Nanobody variants against a bacterial ABM domain-containing protein

A tyrosine projecting from a helix marked the site where this nanobody met its target, a bacterial ABM domain-containing protein. The site ran from that helical surface to the edge of a neighboring strand rich in charged residues. All structures and binding effects described here were computed predictions, not measurements.

Target sequence: MSKGNVVLVVNCRIKPGKVEELMAALNANAEAARTTEPGCLQFDVLVDPEDPTRIMYYEVYRDQAAIEAHAQTAHHKTWYTVGPPMLDVRERSDFIRVAP

Starting nanobody sequence: QVQLVESGGGVVQPGRSLRLSCAASGFTGTPYFVGWYRQAPGKQRELVASIYVSIGIINYADSVKGRFTISRDNSKNTMYLQMNSLKPEDTAVYYCATDIRSSSRYRDYWGQGTQVTVSS

Co-folded model of the target and the binder:
């Protein structure tokens, strides 16, 4: 049985002094996902306009298999090597997209 | 209260082995990601080994492939790093990290670290 598109909402707080480095690493992962993964339908990187340390990234995948494929990519491995150590908070919530 | 506690670090000679443990408590459920990171003096913290628990994928940094083995004992909420053929370059503070799952939400947690020193 196929399911609707899977959405990952990841809220983060970047450590003081790490914004530029973290965002460069996150944007590199997002661009690689959007351009090389057929199962990655959307990967947005968002920043709080009043607080550059408060960010969210929003990922849409075709299905669970696409998330598993993303987890095996070189760009995801690179992200997980450097990204989480630069964050004070990282919280991921999973959803099923029911609209548009 | 969630706690991650590393143990098993120490001072050893090159070529020897150590086994690190990370005991997790204060939560229920199965994490999505568990991993060992390390931080050498003057360097950024780097991922050494990881398990994506629900999909069974294990990754290692190139510098430790073939020498280190990550494993997990679900019944004890404990993760391990077996470190064989240790080199001076492996000297670092080793941290365990895991996300903690509640329903469809995951939040990252870190241990305080355990020192591994490899010297002759």
């Amino acid at each position: 049985m196929s399911k609707g598109n899977v959405v990952l909402v990841v809220n983060c707080r970047i450590k003081p002094g790490k914004v530029e480095e973290l965002m460069a690493a996150l944007n590199a992962n997002a661009e690689a996902a959007r351009t090389t993964e057929p199962g990655c339908l959307q990967f947005d990187v968002l920043v709080d306009p009043e607080d550059p340390t408060r960010i969210m990234y929003y990922e849409v995948y075709r299905d669970q298999a696409a998330i598993e494929a993303h987890a095996q990519t070189a760009h995801h491995k690179t992200w997980y090597t450097v990204g989480p150590p630069m964050l004070d908070v990282r919280e991921r919530s999973d959803f099923i997209r029911v609209a548009p | 209260q969630v706690q991650l506690v590393e143990s098993g670090g120490g001072v050893v000679q090159p070529g020897r082995s150590l086994r690190l443990s990370c005991a997790a408590s204060g939560f229920t459920g199965t994490p999505y990601f568990v991993g060992w990171y390390r931080q050498a003096p003057g360097k950024q913290r780097e991922l050494v080994a990881s398990i994506y628990v629900s999909i069974g994928i294990i990754n290692y940094a190139d510098s430790v492939k073939g020498r280190f083995t990550i494993s997990r004992d679900n019944s004890k909420n404990t993760m391990y790093l077996q470190m064989n053929s240790l080199k001076p370059e492996d000297t670092a503070v080793y941290y365990c990290a895991t996300d903690i799952r509640s329903s469809s939400r995951y939040r990252d947690y870190w241990g305080q670290g355990t020192q591994v020193t490899v010297s002759s």

Residues are numbered sequentially along each chain, without an antibody numbering scheme. In the starting model, that tyrosine, target Y80, lay against binder F33 and L47. The binder's CDR2 loop covered the target from E68 to K77, while CDR3 paired backbone to backbone with target R90, R92 and D94. Each design added one mutation to the parent, meaning the best design up to that point.

With I to L at position 57, in CDR2, affinity for the target was predicted to increase. The isoleucine had rested against target Q72, and leucine reached A71 as well. Leucine branches farther from the backbone, which may have suited this stretch of helix. This design became the parent.

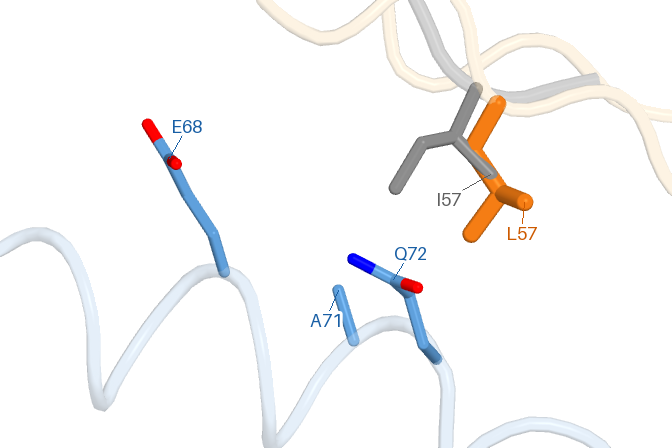
I to L at position 57, with the old side chain in gray, the new one in orange, and target E68, A71 and Q72 in blue. Here and below, any dashes link polar atoms that lie close in one sampled model; the description keeps to bonds found in a majority of the models.

Once I to K at position 55 was made in CDR2, the binder was expected to grip the target about as tightly as the parent did. Lysine kept the contact with target E68 and added a salt bridge to it, and binder D99 formed a salt bridge with target R90. Charge pairs often repay little more than the cost of shedding water, which may explain the tie. The parent kept I55.

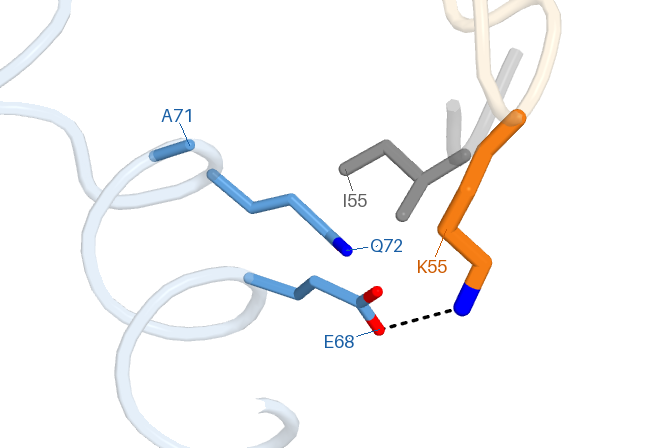
I to K at position 55, beside target E68, A71 and Q72.

In simulations of the complex, the variant with Y to D at position 106, in CDR3, was predicted to bind far less favorably than the parent. The backbone of Y106 had been hydrogen-bonded to that of target R92. The variant could not be placed reliably on the target, so its contacts were unknown. Aspartate is poorly suited to strands and may have unsettled the pairing. The mutation was dropped.

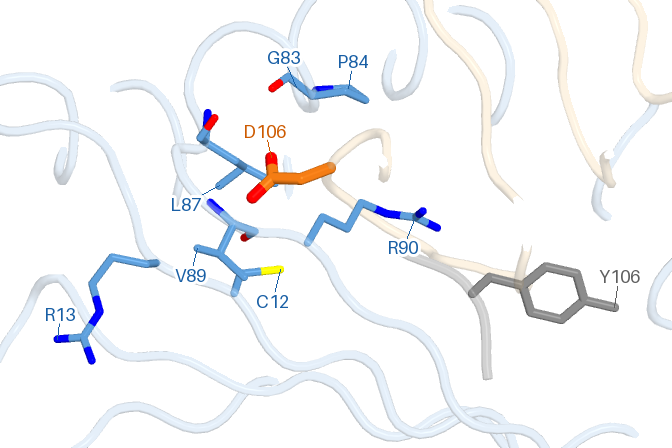
Y to D at position 106, laid onto the parent's pose, with target residues including P84, L87, V89 and R90.

Under F to Y at position 33, in CDR1, predicted binding was worse. Both rings leaned on target Y80, so the contacts did not explain the loss. The added hydroxyl may have been partly buried without a partner. F33 stayed.

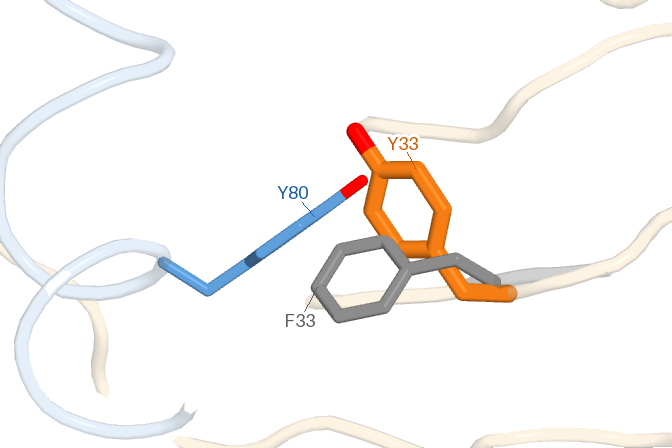
F to Y at position 33, beside target Y80.

Compared with the parent, the binder carrying Y to F at position 52, in CDR2, showed a gain in computed affinity. Tyrosine had touched target A71 and hydrogen-bonded to H76, whereas phenylalanine settled against the rings of H76 and Y80. Binder Y32 took up a hydrogen bond to target H76, and binder I55 reached target Q72. Removing the hydroxyl apparently let the ring sit better among its aromatic neighbors. This design, with F52 and L57, became the parent.

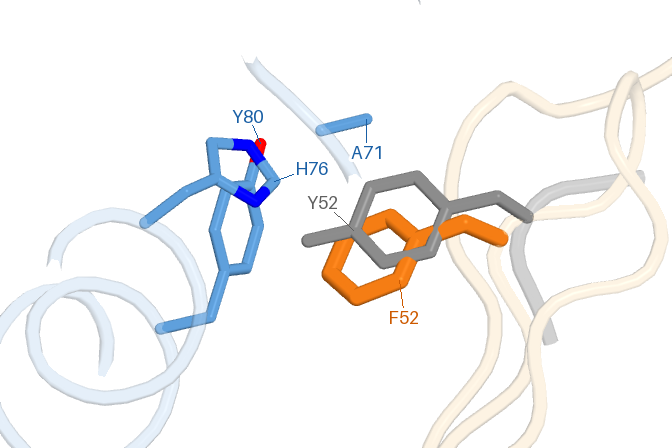
Y to F at position 52, with target A71, H76 and Y80.

Given F to R at position 52, modelled binding dropped. Arginine only grazed target A71, H76 and Y80, and the hydrogen bond from binder Y32 to H76 disappeared, although binder R105 gained contact with target E91. A flexible, charged chain was probably a poor substitute for a flat, nonpolar ring. F52 was retained.

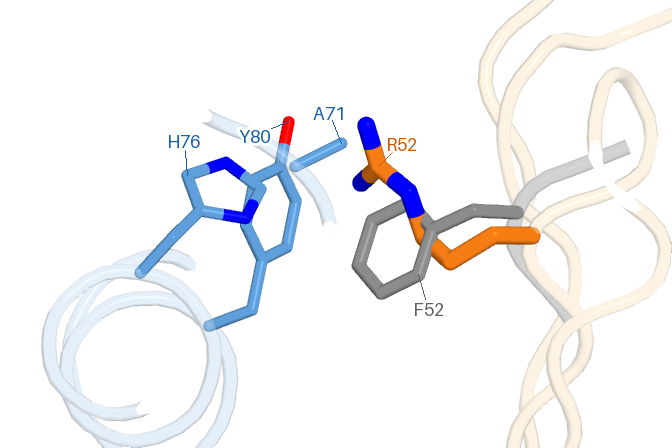
F to R at position 52, with target A71, H76 and Y80.

In the event of F to Q at position 52, affinity was predicted to decrease. Glutamine made only glancing contact with target H76 and Y80, where phenylalanine had fitted closely, and binder Y32 again lost its bond to H76. Since a neutral replacement also fell short, the missing ring seemed a likelier cause than charge alone. The parent was unchanged.

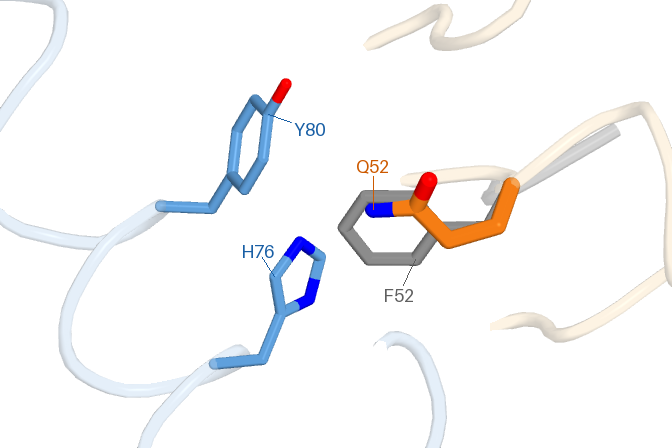
F to Q at position 52, with target H76 and Y80.

Once R to Q at position 105 was made in CDR3, the binder was expected to hold the target about as tightly as the parent did. Arginine had formed a salt bridge with target E91 and lain against S93. Glutamine hydrogen-bonded to S93 instead, and the bond between binder Y32 and target H76 was lost. Neither that bond nor the salt bridge appeared essential. R105 stayed.

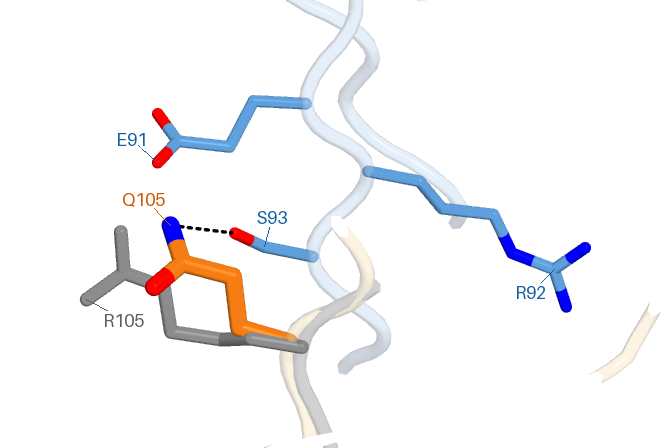
R to Q at position 105, beside target E91, R92 and S93.

In simulations, the variant with F to S at position 52 was predicted to bind less favorably than the parent. Serine lost the ring's contacts with target H76 and Y80 and merely brushed A71. Binder Y32 traded its bond to target H76 for contact with R92 and a hydrogen bond to D94, while binder Y106 stopped resting against R92. Serine was probably too small to fill the space, and it was not kept.

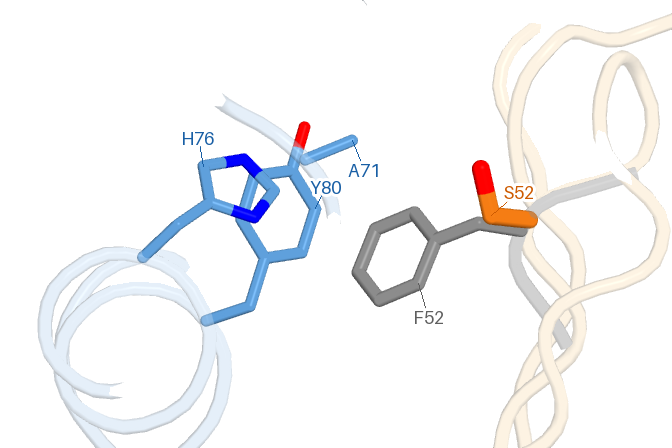
F to S at position 52, with target A71, H76 and Y80.

Under R to D at position 105, computed binding was worse. Like glutamine, aspartate gave up the salt bridge to target E91 and hydrogen-bonded to S93. Because glutamine had been tolerated, the lost bridge alone was an unlikely cause. A negative charge near E91, or aspartate's poor fit to a strand, was more plausible. The parent kept R105.

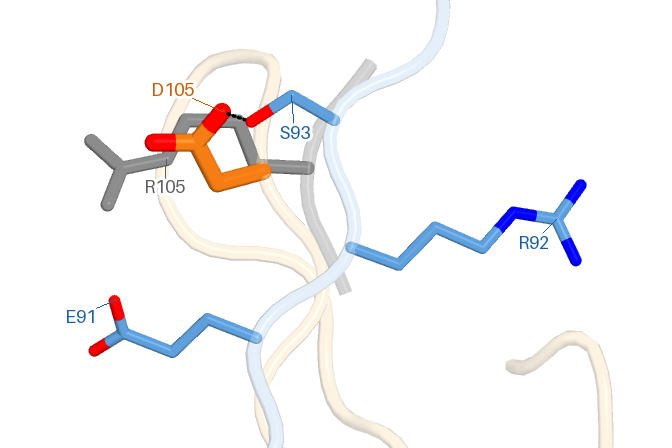
R to D at position 105, beside target E91, R92 and S93.

Relative to the parent, the binder carrying L to V at position 57 showed essentially no change in predicted affinity. Leucine sat against target Q72 in this parent, and the shorter valine scarcely reached it. Valine branches like isoleucine, so neither branching nor the contacts fully explained leucine's earlier advantage. L57 remained.

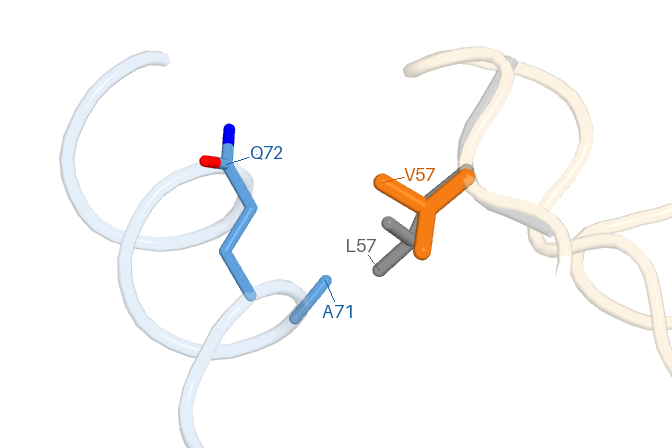
L to V at position 57, beside target A71 and Q72.

Given Y to D at position 106, now in the parent containing F52, modelled binding dropped steeply. Tyrosine had both lain against target R92 and paired with its backbone, while the variant again had no dependable placement. Seeing this in two backgrounds suggested a problem with the substitution itself. Y106 was kept.

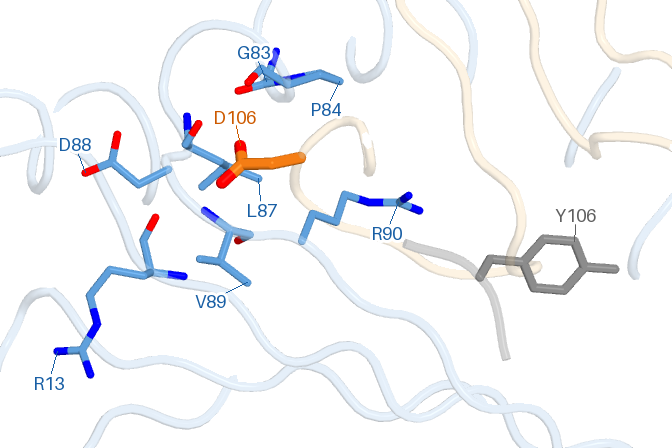
Y to D at position 106, laid onto the parent's pose, with target residues including L87, D88, V89 and R90.

With V to M at position 34, in CDR1, affinity was predicted to stay put. Neither residue made lasting contact with the target. This position usually points into the nanobody's core, where a hydrophobic exchange might leave the interface undisturbed. V34 stayed.

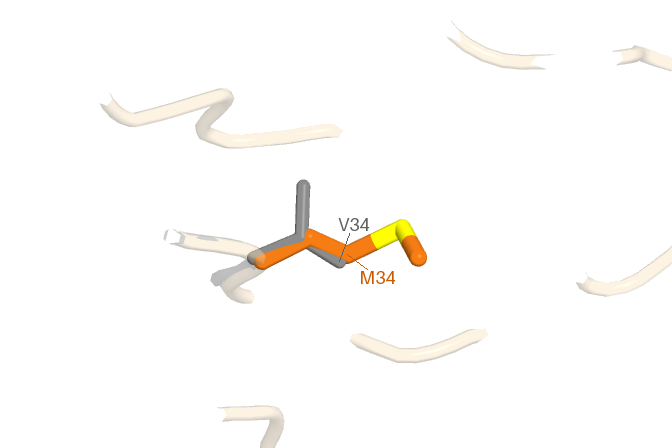
V to M at position 34, with no target residue near enough to be drawn.

Once D to E at position 99 was made in CDR3, the binder was expected to grip the target far more tightly than the parent did. Aspartate had made no consistent contact in the parent. Glutamate, longer by one methylene group, hydrogen-bonded to target Y80 and formed a salt bridge with R90. The extra reach probably let one carboxylate engage both the helix and the strand. The gain came despite binder Y32 losing its bond to target H76 and binder I55 leaving target Q72. This design became the parent, carrying F52, L57 and E99.

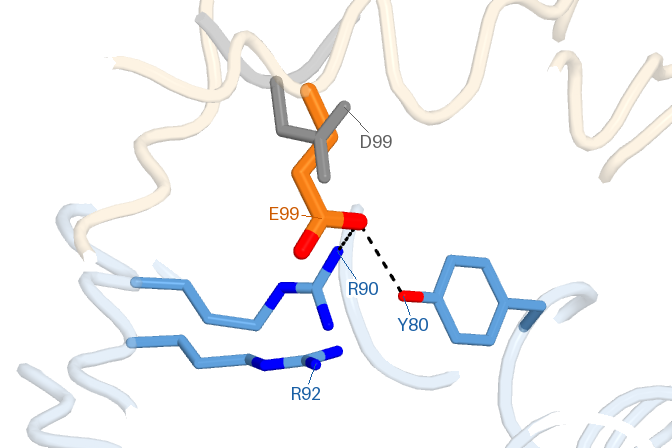
D to E at position 99, with target Y80, R90 and R92.

In simulations, the variant with F to E at position 52 was computed to bind less favorably than the new parent. Glutamate hydrogen-bonded to target H76 but gave up the close fit against H76 and Y80. Backbone hydrogen bonds from binder L47 to target T81 and from binder Y60 to target K77 also vanished, as did a close approach of like charges between binder R45 and target K15. As with tyrosine, bonding to H76 seemed worth less than nonpolar contact. F52 stayed.

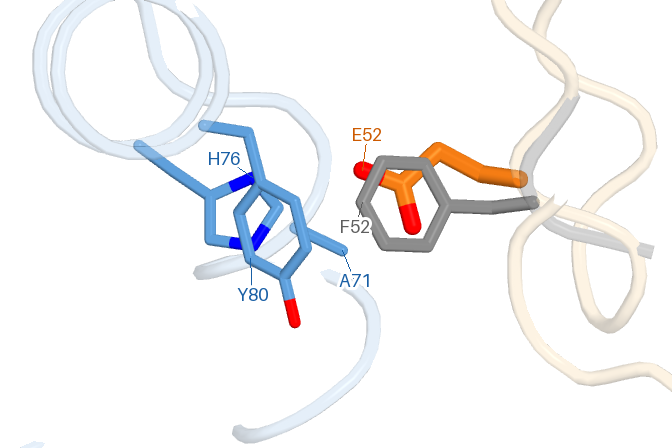
F to E at position 52, with target A71, H76 and Y80.

Under Y to F at position 32, in CDR1, predicted binding was essentially unaffected. Either ring only skimmed target R92. Y32 no longer bonded to target H76 in this parent, so its hydroxyl presumably contributed little. The mutation was not carried forward.

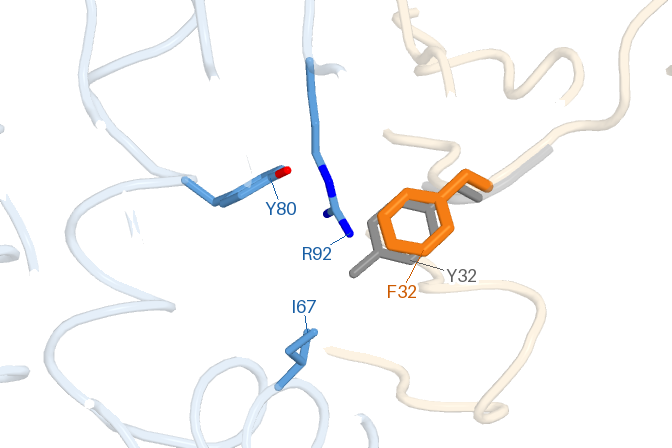
Y to F at position 32, with target I67, Y80 and R92.

Compared with the parent, the binder carrying R to H at position 105 showed no appreciable change in computed affinity. Here arginine had only light contact with target R92 and S93, and histidine hydrogen-bonded to S93. Together with glutamine, this suggested that the position did not need a positive charge. R105 remained.

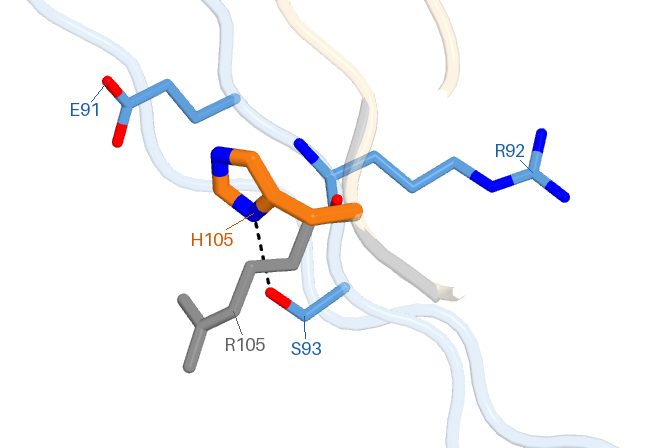
R to H at position 105, beside target E91, R92 and S93.

Given Y to E at position 106, modelled binding dropped. Glutamate preserved the backbone pairing and close contact with target R92 and added a salt bridge to R90, but lost tyrosine's additional hydrogen bonds to R92 and D94. Elsewhere, binder E99 settled against target Y80, and binder R101 formed a salt bridge with target D94 while nearing the like charge of R92. These new contacts apparently could not replace the ring and its hydroxyl. Y106 stayed.

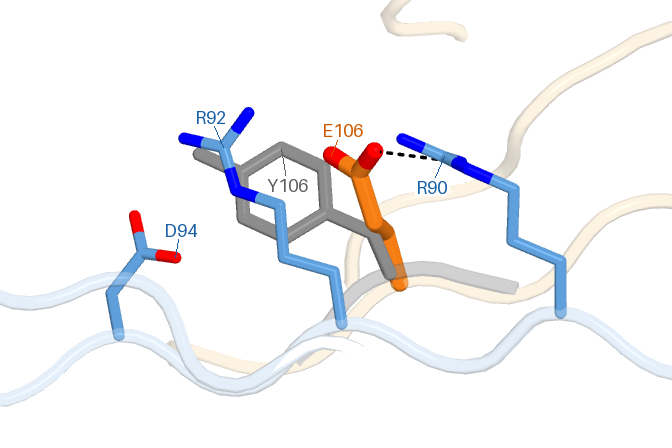
Y to E at position 106, with target R90, R92 and D94.

In the event of I to L at position 55, affinity was predicted to stay level. Both side chains rested against target E68. With lysine also tolerated, this CDR2 position seemed to have little preference among the residues tried. The parent kept I55.

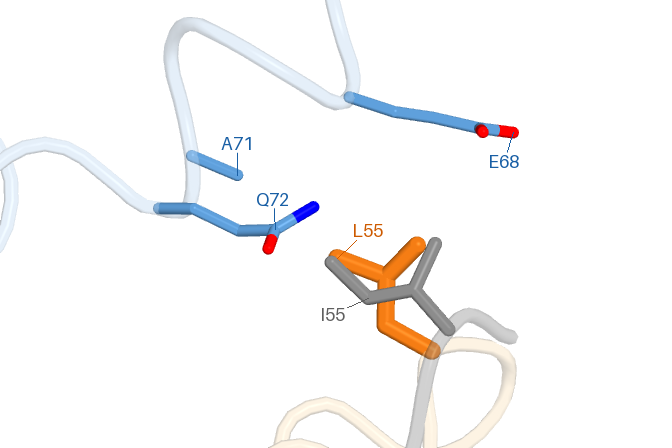
I to L at position 55, beside target E68, A71 and Q72.

The best design overall combined Y to F at position 52, I to L at position 57 and D to E at position 99. It was predicted to bind far better than the starting nanobody, and its interface was modelled with confidence.

Final nanobody sequence: QVQLVESGGGVVQPGRSLRLSCAASGFTGTPYFVGWYRQAPGKQRELVASIFVSIGLINYADSVKGRFTISRDNSKNTMYLQMNSLKPEDTAVYYCATEIRSSSRYRDYWGQGTQVTVSS

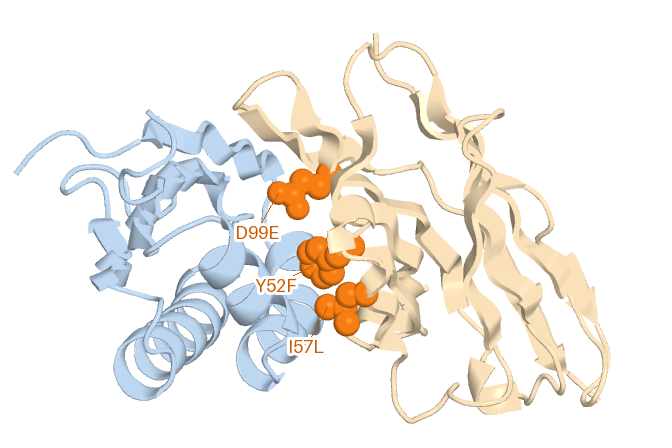
The whole final complex, with the target in pale blue, the binder in pale orange, and the side chains that differ from the start as orange spheres.

On the target's helical surface, the predictions favored plain aromatic rings around Y80. Phenylalanine outranked tyrosine at binder position 33 and every alternative tried at 52, where it also met target H76. Leucine or valine served at 57, beside target Q72. Binder framework residues Y37, R45, L47 and W110 covered target T81, P84 and P85, although their importance was not tested by mutation.

Along the strand, the predictions favored an acidic side chain at binder position 99 long enough to reach both target Y80 and R90, and tyrosine at 106 against target R92. Backbone pairing through binder S104, Y106 and D108 ran beside salt bridges from binder R107 to target E91 and from binder D108 to target R90. Binder positions 32, 34 and 55 tolerated the changes tried, and 105 accepted glutamine or histidine. The choices to avoid, by these predictions, were a hydroxyl on the ring at 33 or 52, a small, polar or charged residue at 52, aspartate at 105, and an acidic residue at 106, above all aspartate.